A phenylalanine on a helix of the target, a HEPN domain-containing protein from Atopobiaceae, is the landmark of this site, and the starting nanobody gathers both loop and framework side chains around its ring. All structures and binding outcomes here come from computational prediction, with nothing measured.

Target sequence: MTPEQRREVDEAVAAGRRALASLEEASEALESAGRWGVADIFLGGGLTSAFKHVRISKAQTALGEARAYLRAFLRELDDVSGVDDLRVRIGTLATAVDIFVDNPLVDIYVQRQIDDAQDDVAAAIAATRTVLARLEAAR

Starting nanobody: QLQLVESGGGLVQAGGSMRLSCAASGSIIDKAMGWHRQAPGKQRELVAAIKGRYTFYDDSVKGRFTISRDNTKNTVYLQMNSLKVEDTAVYYCARRVSDDNPDLYWGQGTQVTVSS

Co-folded model of the target and the binder:
């Protein structure tokens, strides 16, 4: 491996680790939103609904950051071979995050939207970890 | 009509453990399920709830109680550890009727008595 190739792998690893950290933050925010969403189902009222919406707002912010880092990670993967399937999967997730972040949430569907977003984030975490493990092995 | 049948209550010493079960006559998959309790002279209060992967606990039971479910048996559980005298209550299982109907189906309740 040339010094230039090593530098490129190191930059990709750094980008992937930042993306992973942001995805994990988004997952925690979505988990909290989901918990308050379940509480809101049984308790109802302004306070539980307000807590749910605060957590949703935090999740949207974290997903926006994860989207930025995922796109940076994908740029670092342009000249990395053998990761095409994972690149597509990460790219598909970044697009799904765009939909979640840019669309206003409707109360009747909020719990399902949180659950769907958490599934997308979990898939992205798994894909990112797989690509990072392969990059780390190539170093 | 959905039926919910609680079981597992009884008398237990403070510090002890007990597991409540709630058998549903229909599917609980993707349904919001909850455990409520009502102590003598008190209003019924939510203790724990579960929907999908998410759980919620009242602060008074956090770390001591665990809600779980077995979808194949249409059963929801409440594992209660480190029980205190103030946990004494009738415990009720509840299921939300549907996403469109905020009403709850209720079980008949099971008595939990914690003695010092």
């Amino acid at each position: 491996m040339t010094p230039e190739q090593r530098r490129e792998v190191d930059e990709a690893v750094a980008a992937g680790r930042r993306a992973l950290a942001s995805l994990e933050e988004a997952s925690e925010a979505l988990e909290s939103a989901g918990r308050w969403g379940v509480a809101d189902i049984f308790l109802g009222g302004g306070l539980t609904s307000a807590f749910k919406h605060v957590r949703i707002s935090k999740a949207q912010t974290a997903l926006g950051e994860a989207r930025a880092y995922l796109r940076a990670f994908l740029r670092e993967l342009d000249d990395v071979s053998g990761v095409d399937d994972l690149r597509v999967r990460i790219g598909t997730l970044a697009t799904a995050v765009d939909i979640f972040v840019d669309n206003p949430l409707v109360d009747i569907y909020v719990q399902r939207q949180i659950d769907d977003a958490q599934d997308d984030v979990a898939a992205a975490i798994a894909a990112t970890r797989t690509v990072l493990a392969r990059l780390e092995a190539a170093r | 009509q959905l039926q919910l049948v609680e079981s597992g209550g009884g008398l237990v010493q403070a510090g002890g453990s007990m597991r409540l079960s709630c058998a549903a006559s229909g599917s609980i998959i993707d349904k919001a399920m909850g455990w409520h309790r009502q102590a003598p002279g008190k209003q019924r209060e939510l203790v724990a709830a579960i929907k999908g992967r998410y759980t919620f606990y009242d602060d008074s039971v956090k770390g001591r109680f665990t809600i779980s479910r077995d979808n194949t048996k249409n059963t929801v559980y409440l594992q209660m550890n480190s029980l205190k005298v103030e946990d004494t209550a009738v415990y009720y299982c509840a299921r939300r009727v549907s996403d469109d109907n905020p009403d709850l189906y209720w079980g008949q309740g099971t008595q939990v008595t914690v003695s010092s």

Numbering runs sequentially along each chain, with no antibody scheme, and residues belong to the nanobody unless marked as the target's. That phenylalanine, target F42, meets A32, H36, L46, A49 and L104. Nearby, CDR2 and CDR3 reach a charged helix carrying target R112, D115 and D119. The starting nanobody is the first parent sequence.

## Design 1: positions 53 and 104

Swapping R to Q at position 53 and L to K at position 104 is predicted to be severely damaging. In the parent sequence, R53 in CDR2 forms salt bridges with target D115 and D119, while L104 in CDR3 rests against target F42. The variant cannot be placed reliably, perhaps because it removes charge from an acidic patch and adds charge beside a nonpolar ring.

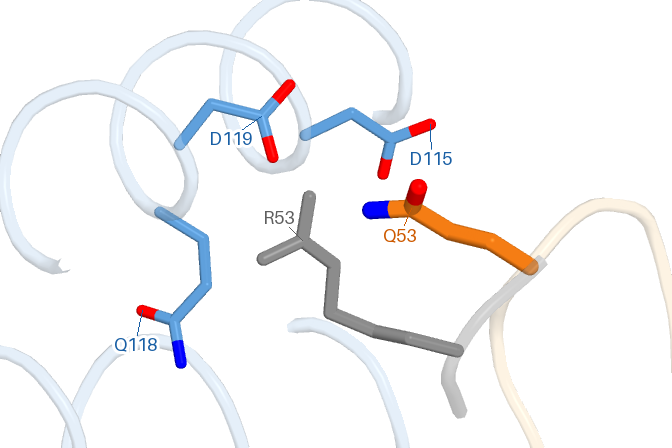
R to Q at position 53, with the old side chain gray, the new one orange, and target D115, Q118 and D119 blue. These views use one predicted model apiece and draw its polar contacts as dashes; the text follows the consensus of the predictions, so the two can differ.

## Design 2: positions 34, 53 and 96

For G to F at position 34, R to Y at position 53 and R to M at position 96, the predicted effect is strongly negative. No dependable binding mode emerges. Tyrosine cannot replace R53's salt bridges, and a ring at position 34 in CDR1 may crowd target F42, which the glycine only grazes.

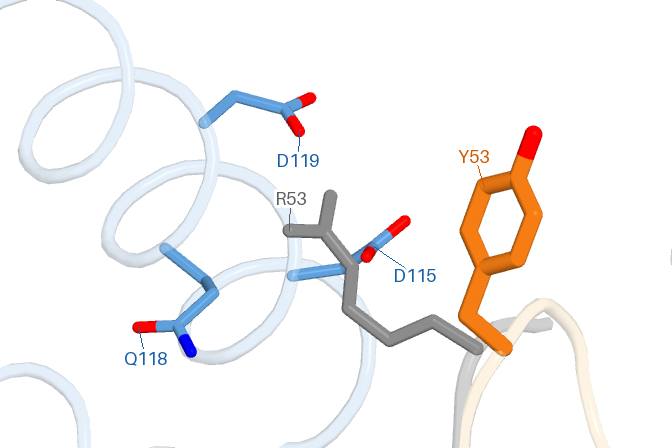
R to Y at position 53, overlaid on the parent's pose beside target D115, Q118 and D119.

## Design 3: positions 55 and 96

Combining T to R at position 55 with R to F at position 96 is predicted to be damaging. Position 55 still only brushes target R35. In CDR3, F96 keeps the contact with target I41 and adds target I108, but R53 slips off target Q118. These modest shifts don't clearly explain the decline.

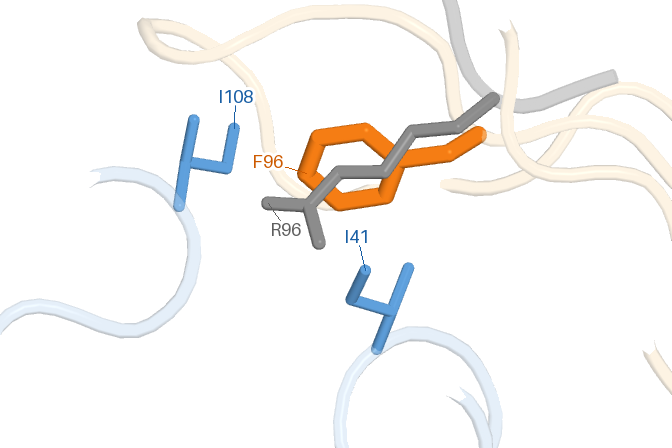
R to F at position 96, with target I41 and I108.

## Design 4: positions 54 and 96

Y to R at position 54, together with R to I at position 96, has a strongly negative predicted effect. The parent's Y54 in CDR2 lies across target E31, G34, I114 and D115, spanning two helical stretches. A flexible, charged arginine may fill that space poorly, though the variant's placement is too uncertain to tell.

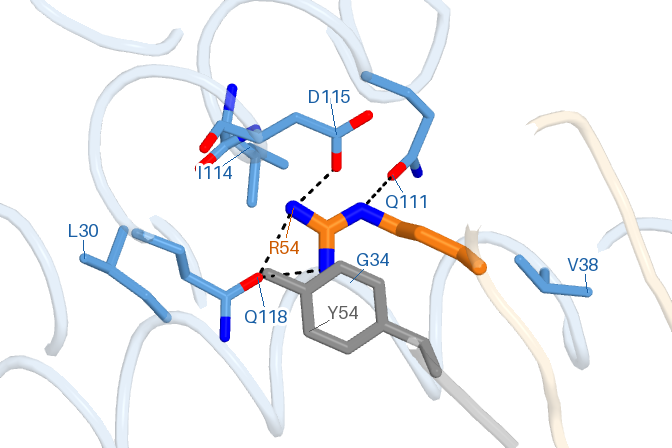
Y to R at position 54, with target residues including G34, V38, I114 and D115.

## Design 5: positions 49 and 54

The swaps A to V at position 49 and Y to F at position 54 are predicted to be highly damaging. The complex has no convincing arrangement. A49 sits against target F42, where a branched valine may not fit, but its effect cannot be separated from the loss of the tyrosine hydroxyl.

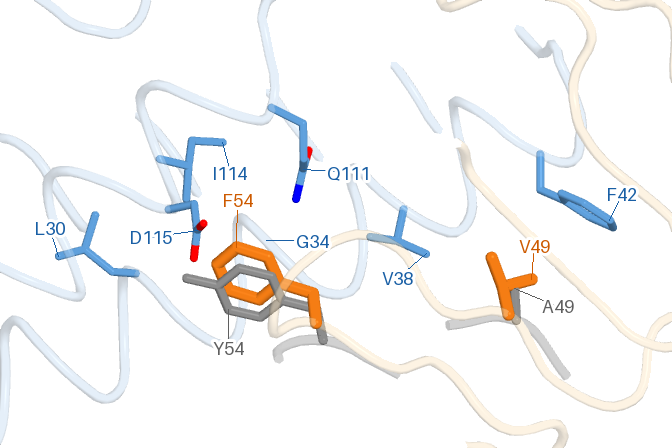
Y to F at position 54 and A to V at position 49, near target V38, F42 and I114.

## Design 6: positions 34, 53 and 99

With G to S at position 34, R to K at position 53 and D to E at position 99, the predicted effect is sharply negative. The parent's D99 in CDR3 pairs with target R112. Every charge is preserved, yet no reliable pose results, suggesting that salt-bridge geometry or room near target F42 matters.

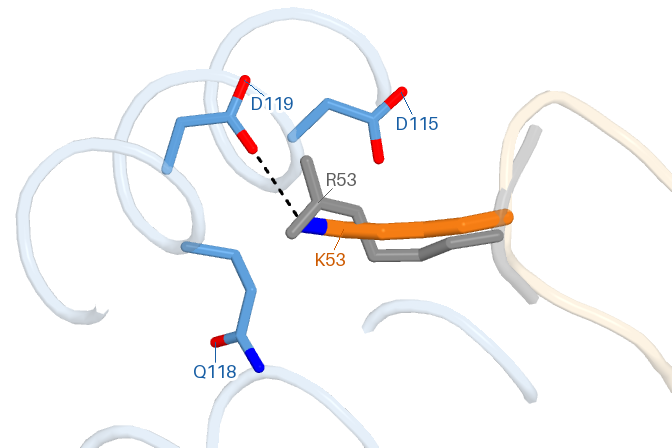
R to K at position 53, with target D115, Q118 and D119.

## Design 7: positions 54, 56 and 104

Changing Y to S at position 54, F to R at position 56 and L to D at position 104 is predicted to be very damaging. The original side chains cover target I114, A39 and F42, respectively. Small or charged replacements probably suit those nonpolar surfaces badly, and the binding mode is left unresolved.

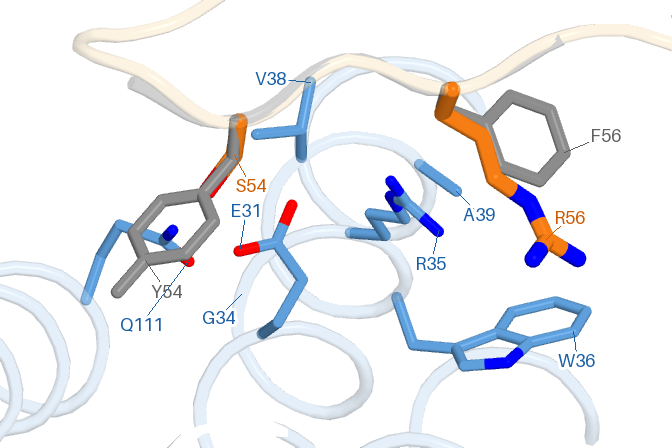
Y to S at position 54 and F to R at position 56, overlaid on the parent's pose near target G34, V38 and A39.

## Design 8: positions 53 and 99

The predicted effect of R to S at position 53 plus D to E at position 99 is negative. There is no trustworthy pose, but a short, neutral serine presumably gives up the pairing with target D115 and D119. The starting nanobody remains the parent sequence.

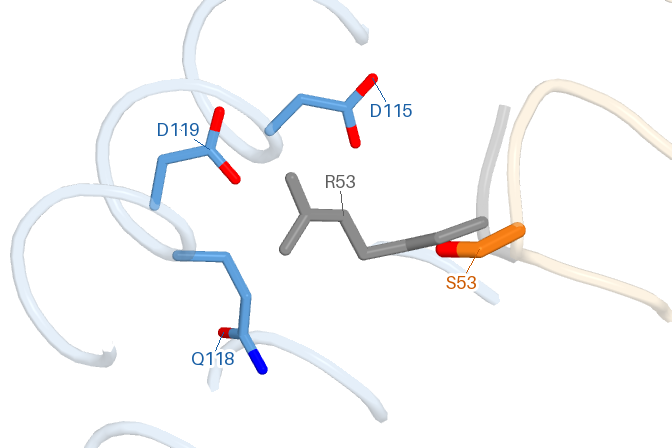
R to S at position 53, with target D115, Q118 and D119.

## Design 9: positions 51 and 100

Swapping K to Y at position 51 and D to E at position 100 is predicted to be advantageous. In CDR2, K51 touches target I41 and Q111. Tyrosine keeps both, extends to target V38 and I108, and hydrogen-bonds to target R112. Elsewhere, R96 gains a salt bridge with target D107.

E100 makes no lasting contact, so the ring is the likelier contributor, plausibly suiting this partly nonpolar surface better than lysine. Both swaps enter the parent sequence.

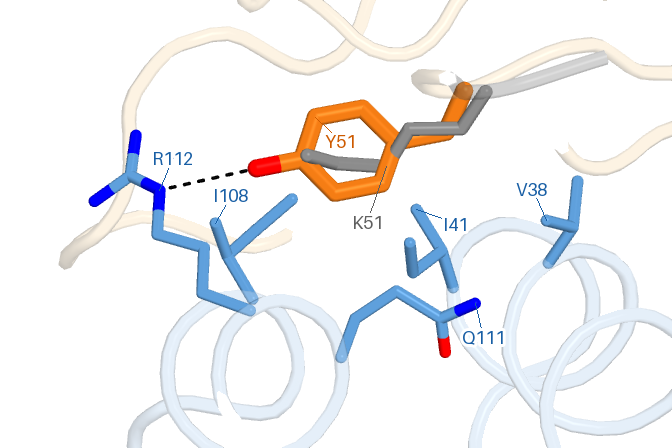
K to Y at position 51, with target V38, I41, I108, Q111 and R112.

## Design 10: positions 52, 54 and 56

For G to R at position 52, Y to F at position 54 and F to Y at position 56, the predicted effect is strongly positive. Where glycine has no stable contact, R52 forms a salt bridge with target D115. It also lies against the like-charged target R112, a cost that a new bridge from D30 to that residue may offset.

F54 trades target E31 for the nonpolar target V38. Y56 keeps only target A39, and Y51 shifts from target V38 and I41 onto target R112. No swap can claim the credit alone, and all three join the parent sequence.

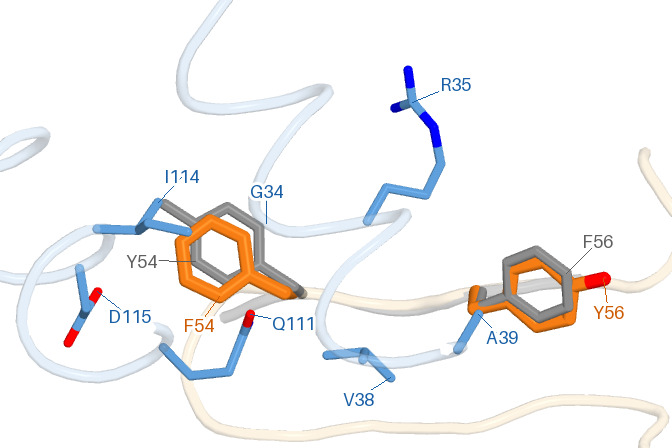
Y to F at position 54 and F to Y at position 56, near target G34, V38, A39 and I114.

## Design 11: positions 51, 54 and 100

Together, Y to L at position 51, F to Y at position 54 and E to D at position 100 are predicted to be damaging. Leucine retains target I108 and Q111 but loses the packing and hydrogen bond with target R112. Y54 leaves target V38 and hydrogen-bonds to the backbone of target I114 and D115, apparently without making up the loss. Position 100 stays peripheral.

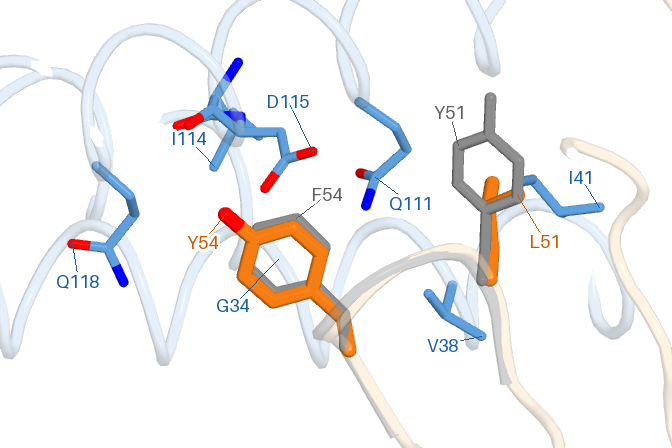
F to Y at position 54 and Y to L at position 51, near target V38, Q111, I114 and D115.

## Design 12: positions 54, 56 and 99

F to L at position 54, Y to F at position 56 and D to P at position 99 have a large negative predicted effect. L54 and F56 keep their predecessors' contacts and add others. Proline, however, removes the salt bridge to target R112, and Y51's hydrogen bond to that arginine also disappears. Those losses may outweigh the added packing.

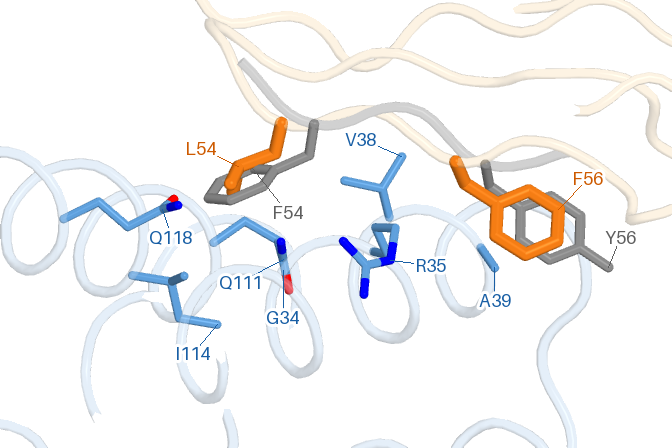
F to L at position 54 and Y to F at position 56, near target R35, V38, A39 and I114.

## Design 13: positions 51, 54 and 56

Making Y to Q at position 51, F to Y at position 54 and Y to F at position 56 is predicted to be damaging. Q51 reaches only target Q111, and D99 loses target I108 and R112. Y54 gains hydrogen bonds, including one to target Q118, but these seem a poor exchange for releasing target R112.

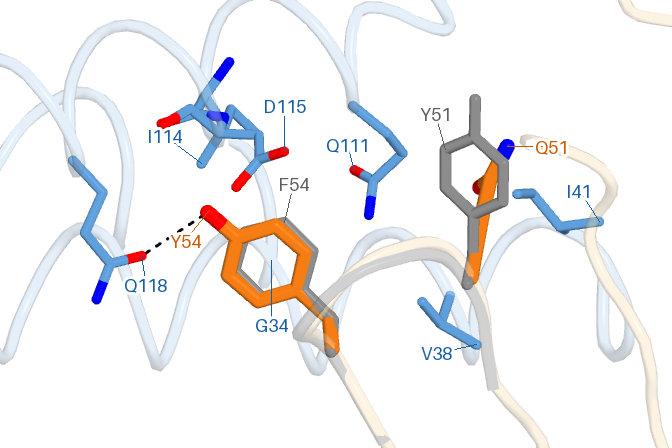
F to Y at position 54 and Y to Q at position 51, near target Q111, I114, D115 and Q118.

## Design 14: positions 54, 96 and 104

The predicted effect of F to V at position 54, R to K at position 96 and L to G at position 104 is heavily negative. Valine falls short of target I114 and D115, K96 moves from target D107 and I108 to target I41 and F42, and glycine gives up target F42. D99's salt bridge goes too, so the harm is probably shared.

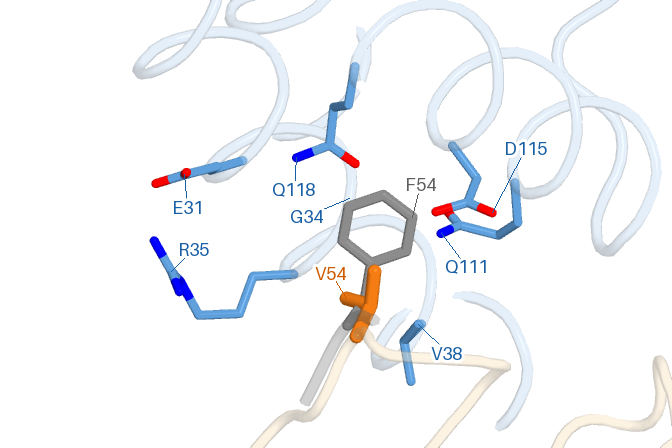
F to V at position 54, near target G34, V38, Q111 and D115.

## Design 15: positions 34, 53 and 99

Swapping G to R at position 34, R to Y at position 53 and D to E at position 99 is predicted to be severely damaging. The nanobody finds no credible placement. Bulk beside target F42 and lost pairing with target D115 and D119 are both plausible causes.

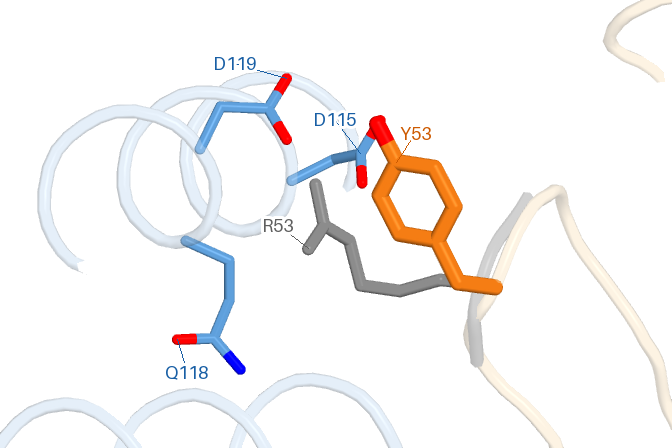
R to Y at position 53, overlaid on the parent's pose beside target D115, Q118 and D119.

## What the predictions favor

Design 10 is the best overall, predicted to be far better than the start. It carries Y51, R52, F54, Y56 and E100.

Its sequence: QLQLVESGGGLVQAGGSMRLSCAASGSIIDKAMGWHRQAPGKQRELVAAIYRRFTYYDDSVKGRFTISRDNTKNTVYLQMNSLKVEDTAVYYCARRVSDENPDLYWGQGTQVTVSS

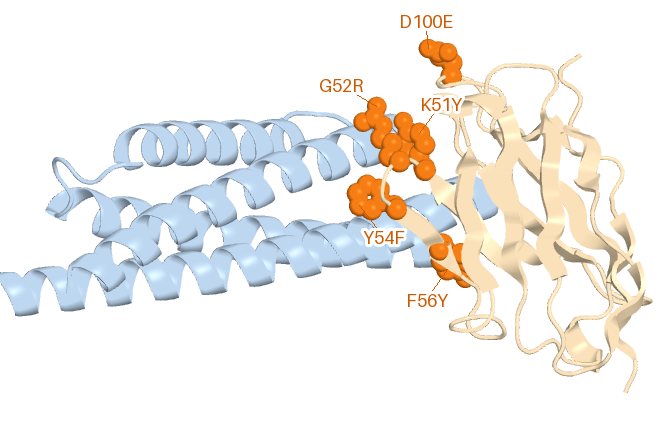
The whole final complex, with the target pale blue, the nanobody pale orange and the changed side chains as orange spheres.

Because no swap is tested alone, preferences at single positions are inferences. The predictions favor a CDR2 with tyrosine at position 51 against target I108, Q111 and R112, arginines at 52 and 53 facing the target's aspartates, and phenylalanine at 54 between target V38 and I114. They also favor an aromatic at 56 over target A39. In CDR3, R96 and D99 supply opposite charges for target D107 and R112.

Around target F42, the favored arrangement keeps G34 and A49 small and L104 nonpolar. The changes to avoid are crowding that ring or placing charge beside it, replacing R53, shrinking position 54, and stripping target R112 of its partners.